Researcher: The target is a response regulatory domain-containing protein from the Parcubacteria group, possibly just one domain of it.

Target sequence: MHKRKVLIGEDEKNISEMYKIAFEKFGYNAVTASNGKEVIDVAQKELPDIVLLDINMPIKDGFQVLKDISEQEDIYQIFRSIPVVILSNYNNPQDIDYCMRMGAQDYIIKSEWTPADIVKKIDDLLNDL

Starting nanobody: QVQLVESGGGLVQTGDSLRLSCAASGRTSSLYAMGWFRQAPGKERELVAAIILKTGITYYADFAKGRFTISRDNAKNMLYLRMSSLKPEDTAVYYCAAYKLGWFLDRPEGVDYWGQGTQVTVSS

The predicted pose of the binder on its target:
């Protein structure tokens, strides 16, 4: 059986590595991207089971990634079976509402959960799908 | 793994109101959103309204704004569409729709589960 694959879109290397290690400890294959353009490119190459997407990233932020999926047919085709969960420190209701309206599967505020808790939330989500 | 059964359609007159219901059963915990589409003869299936089940955020087609209201009862796994000020151009088969993912809620391609449809006919 193949391991589930998570793509972590996070520009802060220490944070990205922390989540990568946490997911790998639970048996995931974890791949990373450091900006929104790379998230789209890596998703096309790796076809992950889920994307964890930070909002604040250089070149293309998480809002623009969601907009591209919802508005560009070729990008939609990459993500059509791939849920995207926002993993961000931004906690205002307007950002949450925007992301959910644009098709994000869920919105997780990083400061509220340990990495292990986030792995469990993601695992539960994938098991429900 | 999700079954959708619509009810509440029928023949009504211009200006009438009608409430459609959709009962969802099976693995409903997997659902992100639900919605209503309609298809008139010779036309493509089009979004009427959608709702994100967790948040209650709603979407309406332009023709539905101000006349139609989508709602849900998560405890009963029910979706509703209250239609008011009905017009002959609202005549269509109305389909309940359910989505596992949030992409393209306004397109049939984004729908994972369809009901069998219920006919609404609005006479002059």
């Amino acid at each position: 059986m193949h391991k589930r694959k998570v793509l972590i879109g996070e520009d802060e290397k220490n944070i990205s590595e922390m989540y990568k290690i946490a997911f790998e400890k639970f048996g995931y294959n974890a791949v990373t991207a450091s900006n929104g353009k790379e998230v789209i490119d890596v998703a096309q190459k790796e076809l992950p089971d889920i994307v964890l997407l930070d909002i604040n990233m250089p070149i293309k932020d998480g809002f623009q990634v969601l907009k591209d999926i919802s508005e560009q047919e070729d990008i939609y085709q990459i993500f059509r079976s791939i849920p995207v969960v926002i993993l961000s420190n931004y906690n205002n209701p307007q950002d949450i509402d925007y992301c959910m309206r644009m098709g994000a599967q869920d919105y997780i505020i990083k400061s509220e959960w340990t990495p292990a808790d986030i792995v469990k939330k993601i695992d539960d989500l994938l098991n429900d799908l | 793994q999700v079954q959708l059964v619509e009810s509440g359609g029928g023949l009504v007159q211009t200006g009438d109101s009608l409430r459609l219901s959709c009962a969802a059963s099976g693995r409903t915990s997997s659902l992100y959103a639900m919605g209503w589409f309609r298809q008139a003869p010779g036309k493509e299936r089009e979004l009427v309204a959608a709702i994100i089940l967790k948040t209650g955020i709603t979407y309406y087609a332009d023709f539905a704004k101000g006349r139609f209201t989508i709602s849900r009862d998560n405890a009963k796994n029910m979706l509703y569409l209250r239609m008011s000020s009905l017009k002959p151009e609202d005549t269509a088969v109305y389909y309940c729709a359910a989505y596992k993912l949030g992409w393209f809620l306004d397109r049939p391609e984004g729908v994972d589960y369809w009901g069998q449809g219920t006919q609404v006919t609005v006479s002059s």

Where is the site?

Modeller: It spans the target's helical stretches around Tyr76 and Met100, the adjoining loops and the C-terminus. Numbering is sequential along each chain, not by antibody convention. All structures and outcomes here are computed, and none has experimental support.

Researcher: Round one makes I52M, L101T and F104L. Binder Ile52 grazes target Met100, while in CDR3, Leu101 rests on target Ser81 and Pro83, and Phe104 on target Ser70 and Tyr76. What happens?

Modeller: It ranks far lower than the starting design, which remains the template, our running best. No reliable pose emerges, so the loss can't be assigned to one substitution.

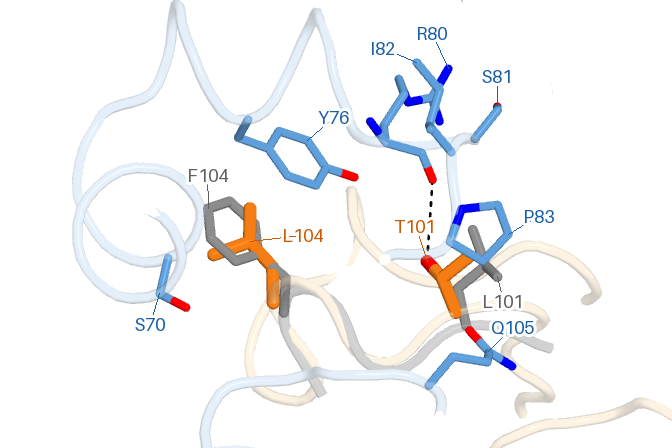
L101T and F104L near target Ser70, Tyr76, Ser81 and Pro83, with old side chains gray, new ones orange and target residues blue. Here and below, any dashes link polar atoms that lie close in one sampled model; the text counts only contacts that most of the models share.

Researcher: And L101N alone, replacing that leucine on target Ser81 and Pro83?

Modeller: It is predicted to be strongly deleterious, again without a dependable pose. Asparagine is about leucine's size but polar, so this target loop probably favors a nonpolar partner.

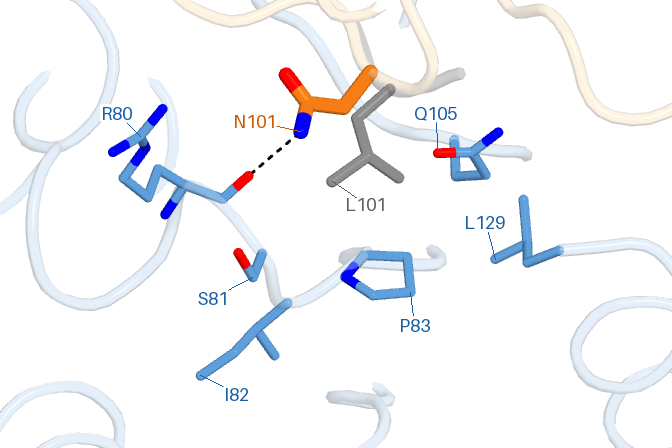
L101N beside target Ser81, Ile82 and Pro83.

Researcher: Next come R27N, T55V and I57L. In CDR1, Arg27 hydrogen-bonds to the target backbone from Asn127 to Leu129. In CDR2, Thr55 brushes target Met100 and Ile57 meets target Arg101.

Modeller: This ranks higher and becomes the template. Asn27 keeps only the bond to target Asp128, whose backbone binder Ser30 now also bonds. Val55 and binder Lys54 pack against target Met100, and Leu57 adds target Asp97. Fuller CDR2 packing may explain the gain, though no substitution is isolated.

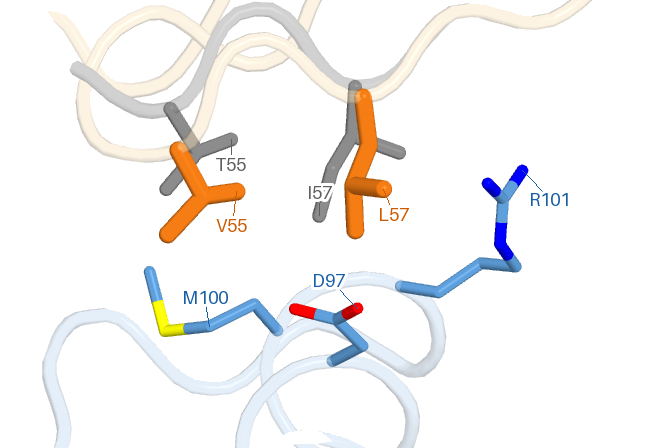
I57L and T55V beside target Asp97, Met100 and Arg101.

Researcher: What about K54T? That lysine lies against target Met100 and forms a salt bridge with target Asp106.

Modeller: The variant is predicted to bind more weakly. Threonine only skims Met100, and the loss of both reach and charge pairing is the likely cost.

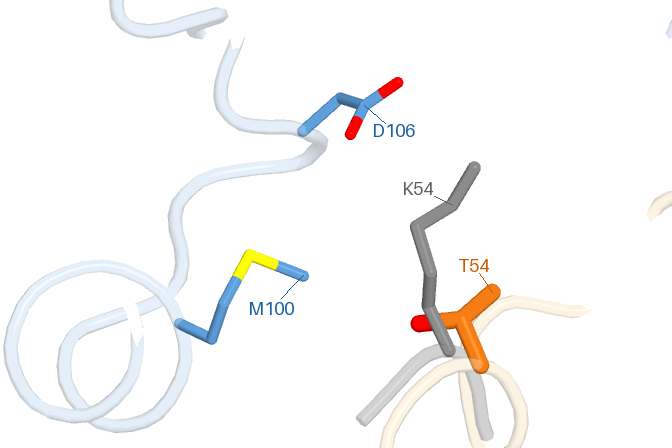
K54T with target Met100 and Asp106.

Researcher: How does L101N fare on this template, where the leucine still covers target Ser81 and Pro83?

Modeller: It ranks far lower, with no trustworthy pose. The added CDR2 packing apparently can't compensate.

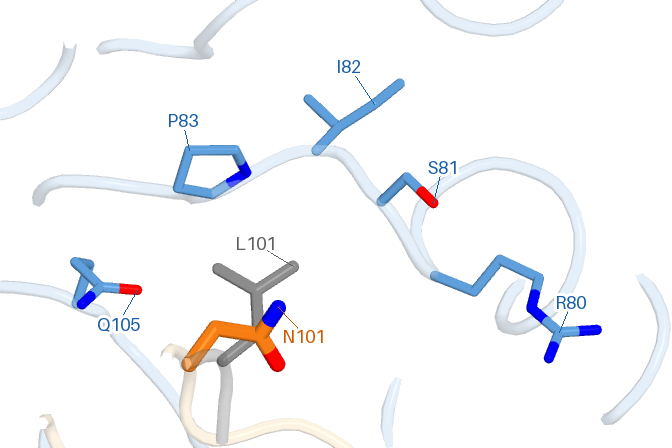
L101N near target Arg80, Ser81 and Pro83.

Researcher: Take G102L, F104R and R107L in CDR3. Gly102 grazes target Gly103 and Gln105, Phe104 contacts target Ser70, Glu71 and Tyr76, and Arg107 pairs with target Glu73.

Modeller: Together they are predicted to be strongly deleterious. Arg104 takes over the salt bridge, Leu107 has no lasting contact, and Leu102 adds little. CDR1 also loses both bonds to target Asp128, suggesting the binder shifts.

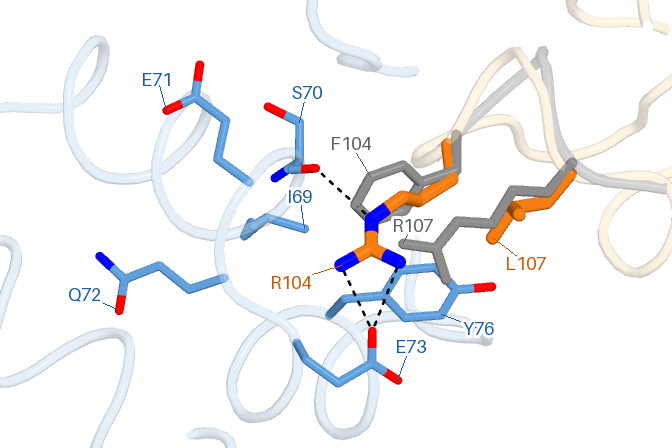
F104R and R107L near target Ser70, Glu73 and Tyr76.

Researcher: And F104G alone, removing the ring from target Ser70, Glu71 and Tyr76?

Modeller: That is predicted to be beneficial and is carried forward. Gly104 hardly reaches Tyr76, but binder Arg107 now settles against it. Removing bulk may make room for the arginine, or glycine may relax the loop.

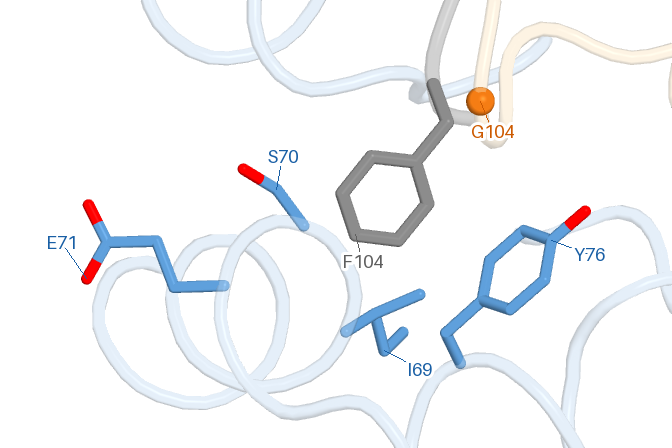
F104G beside target Ser70, Glu71 and Tyr76.

Researcher: Now L101V, W103L and G110V. Leu101 covers target Ser81 to Pro83, and Gly110 has no stable partner. Trp103 sits among target Leu66, Ile69, Tyr76 and Val84, hydrogen-bonding to the backbone of target Phe79 and Ile82.

Modeller: Predicted binding is much weaker. Leu103 touches fewer pocket residues and loses the hydrogen bonds, Val101 leaves its patch, and Val110 just brushes target Tyr76. The smaller side chains at 101 and 103 probably underfill the site.

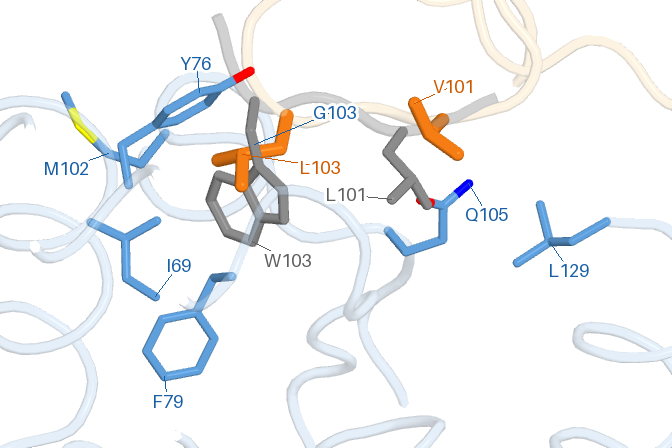
W103L and L101V with target Ile69, Tyr76, Phe79 and Gln105.

Researcher: What does Y32W do? This CDR1 tyrosine bonds to the backbone of target Met100 and lies on target Gly103 and Gln105.

Modeller: It is predicted to be neutral, so the template stays. Tryptophan keeps that packing and bonds to the backbone of target Ala104 instead. Another aromatic hydrogen-bond donor seems to serve about as well.

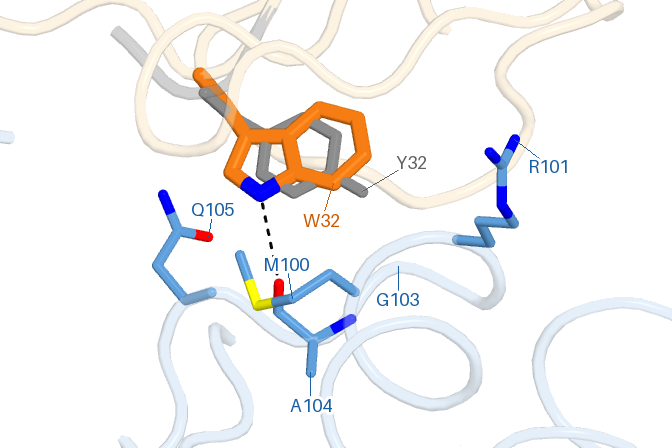
Y32W beside target Met100, Gly103, Ala104 and Gln105.

Researcher: Then Y32D, Y59F and R107Q? Tyr32 has those same contacts, Tyr59 has no persistent one, and Arg107 engages target Glu73 and Tyr76.

Modeller: The combination ranks far lower and yields no credible pose. Losing a ring and a salt bridge could both matter, but there are no contacts to confirm it.

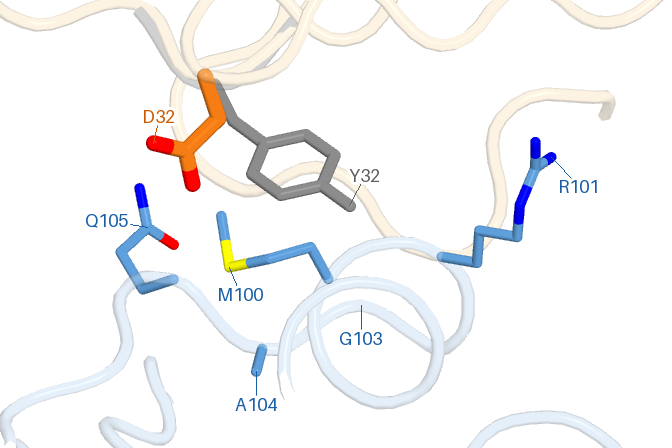
Y32D laid onto the template's pose, near target Met100, Gly103 and Gln105.

Researcher: This round combines S29G, S30A and L101N. Ser29 grazes target Asp128, Ser30 bonds to its backbone, and Leu101 covers target Ser81 to Pro83.

Modeller: It ranks lower. Gly29 has no stable contact, Ala30 packs against target Asp128 and Leu129, and Asn101 bonds to the backbone of target Arg80. That bond seems a poor exchange for leucine's packing.

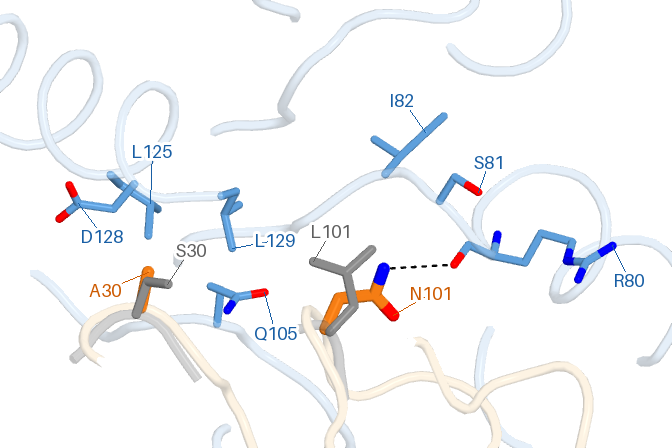
L101N and S30A near target Arg80, Ser81, Asp128 and Leu129.

Researcher: How about L57I, L101Q and W103L? Leu57 touches target Asp97 and Arg101, Leu101 covers its usual loop, and Trp103 fills the pocket.

Modeller: The set is predicted to be strongly deleterious. Ile57 keeps both partners, but Gln101 moves to target Gln105, and Leu103 retains only target Ile69 and Phe79. That points to the CDR3 substitutions without separating them.

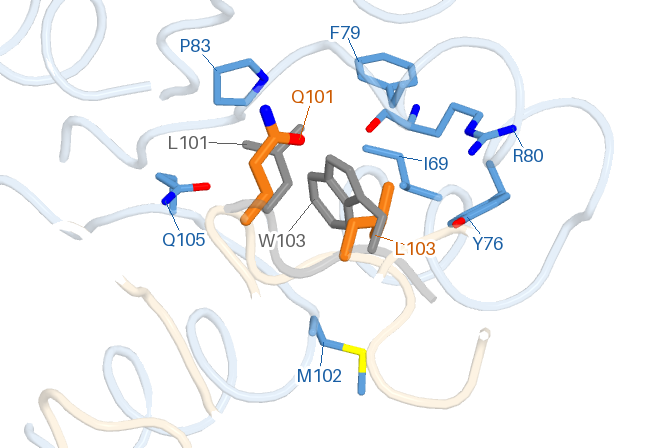
W103L and L101Q with target Ile69, Phe79, Pro83 and Gln105.

Researcher: Consider S30F, V55L and Y59W. Ser30 bonds to target Asp128, Val55 rests on target Met100, and Tyr59 lacks a regular partner.

Modeller: This design is predicted to bind more tightly and becomes the template. Phe30 trades the hydrogen bond for packing across target Asp128 and Leu129, Leu55 stays on Met100, and Trp59 makes no lasting contact. Covering the target's C-terminus may help, but the credit belongs to the set.

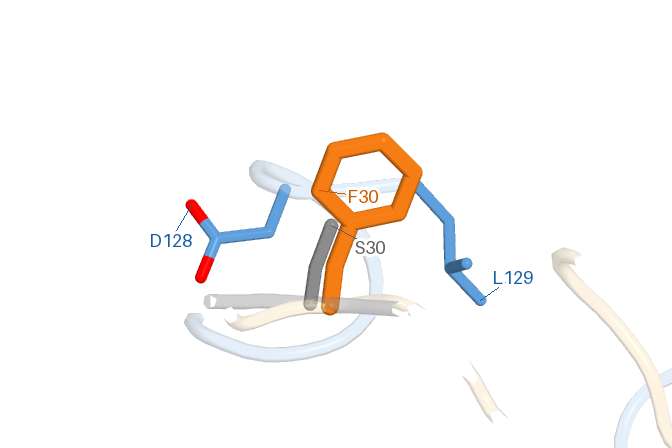
S30F beside target Asp128 and Leu129.

Researcher: What of S29P, I52L and G110Y? Ser29 skims target Asp128, Ile52 now leans on target Arg101, and Gly110 is unengaged.

Modeller: They are predicted to be deleterious. Pro29 loses touch, Leu52 switches to target Met100, and binder Leu101 loses target Ile82. Tyr110 packs against target Tyr76 and Arg80 and bonds to target Gln77, so contacts alone don't clearly explain the drop.

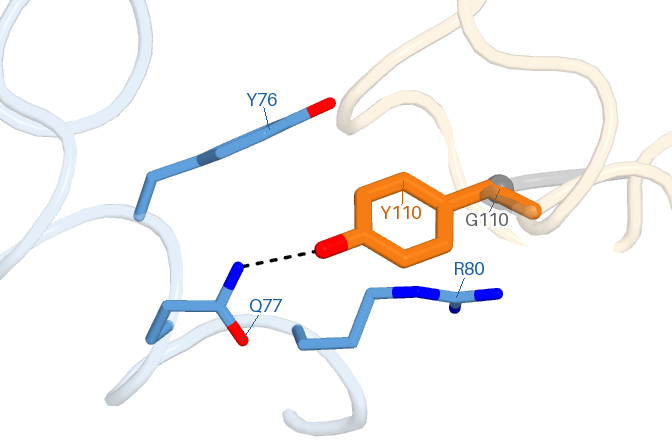
G110Y with target Tyr76, Gln77 and Arg80.

Researcher: And Y32N, I52W and G110Y? Tyr32 contacts target Met100 and Gly103, Ile52 meets target Arg101, and Gly110 is still free.

Modeller: That ranks far lower. Asn32 touches target Gln105, Trp52 target Met100 and Arg101, and Tyr110 target Tyr76 and Arg80. However, binder Lys54 and Leu55 both lose Met100. Tryptophan may crowd its neighbors, and the missing ring at 32 may add to the cost.

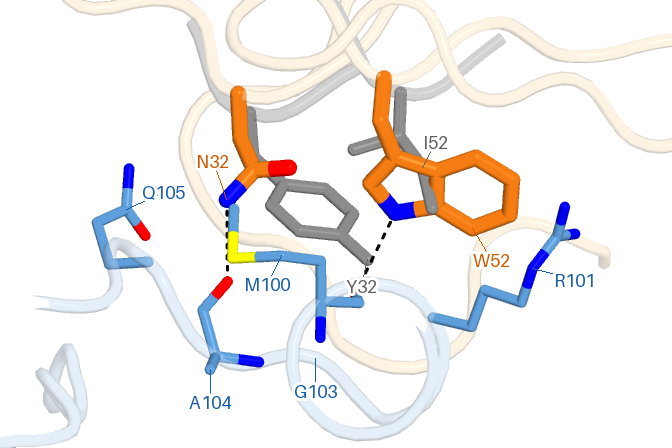
Y32N and I52W near target Met100, Arg101 and Gln105.

Researcher: What about Y32V, K100R and R107K? Tyr32 sits as before, Lys100 touches target Leu129 and bonds through its backbone to target Gln105, and Arg107 engages target Glu73 and Tyr76.

Modeller: Weaker binding is predicted. Both basic replacements keep those contacts, but Val32 scarcely reaches Gln105, CDR2 loses packing, and binder Glu109 approaches the like-charged target Glu73. Losing tyrosine is a plausible cause, though it isn't isolated.

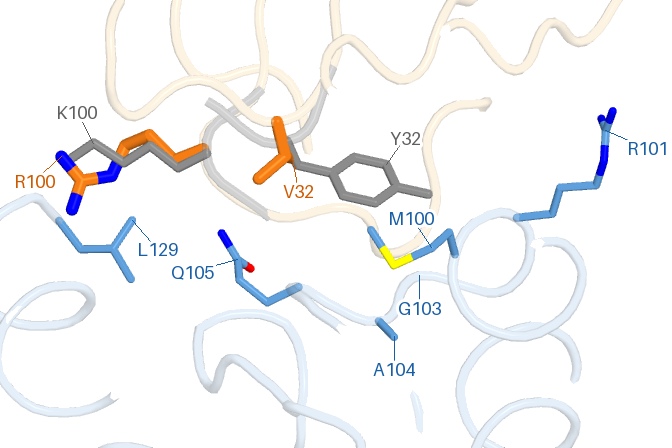
Y32V and K100R near target Met100, Gln105 and Leu129.

Researcher: Which design ranks highest overall?

Modeller: The one carrying R27N, S30F, T55L, I57L, Y59W and F104G. It ranks far higher than the start, with a confidently predicted interface.

Final sequence: QVQLVESGGGLVQTGDSLRLSCAASGNTSFLYAMGWFRQAPGKERELVAAIILKLGLTWYADFAKGRFTISRDNAKNMLYLRMSSLKPEDTAVYYCAAYKLGWGLDRPEGVDYWGQGTQVTVSS

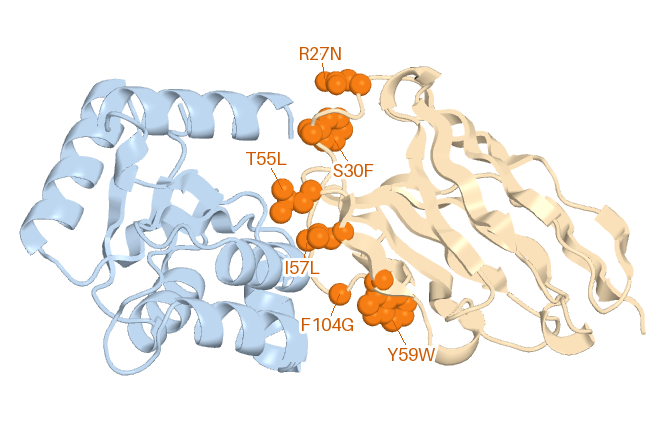
The final complex, with the target pale blue, the binder pale orange and side chains that differ from the start as orange spheres.

Researcher: So what does this target want from a binder?

Modeller: In CDR3, the predictions favor tryptophan at 103, filling a hydrophobic pocket while bonding to target backbone, and leucine at 101 against target Ser81 to Pro83. They also favor glycine at 104 and a positive charge at 107 facing target Glu73.

In CDR2, they favor lysine at 54 for target Asp106, with aliphatic side chains at 52, 55 and 57 around target Met100 and Arg101. In CDR1, they favor an aromatic hydrogen-bond donor at 32, and perhaps phenylalanine at 30 over the target's C-terminus.

The clearest things to avoid are polar asparagine at binder position 101 and losing the lysine at 54. Smaller side chains at 32 or 103 and extra bulk at 52 also look unfavorable, though that evidence comes only from combined substitutions.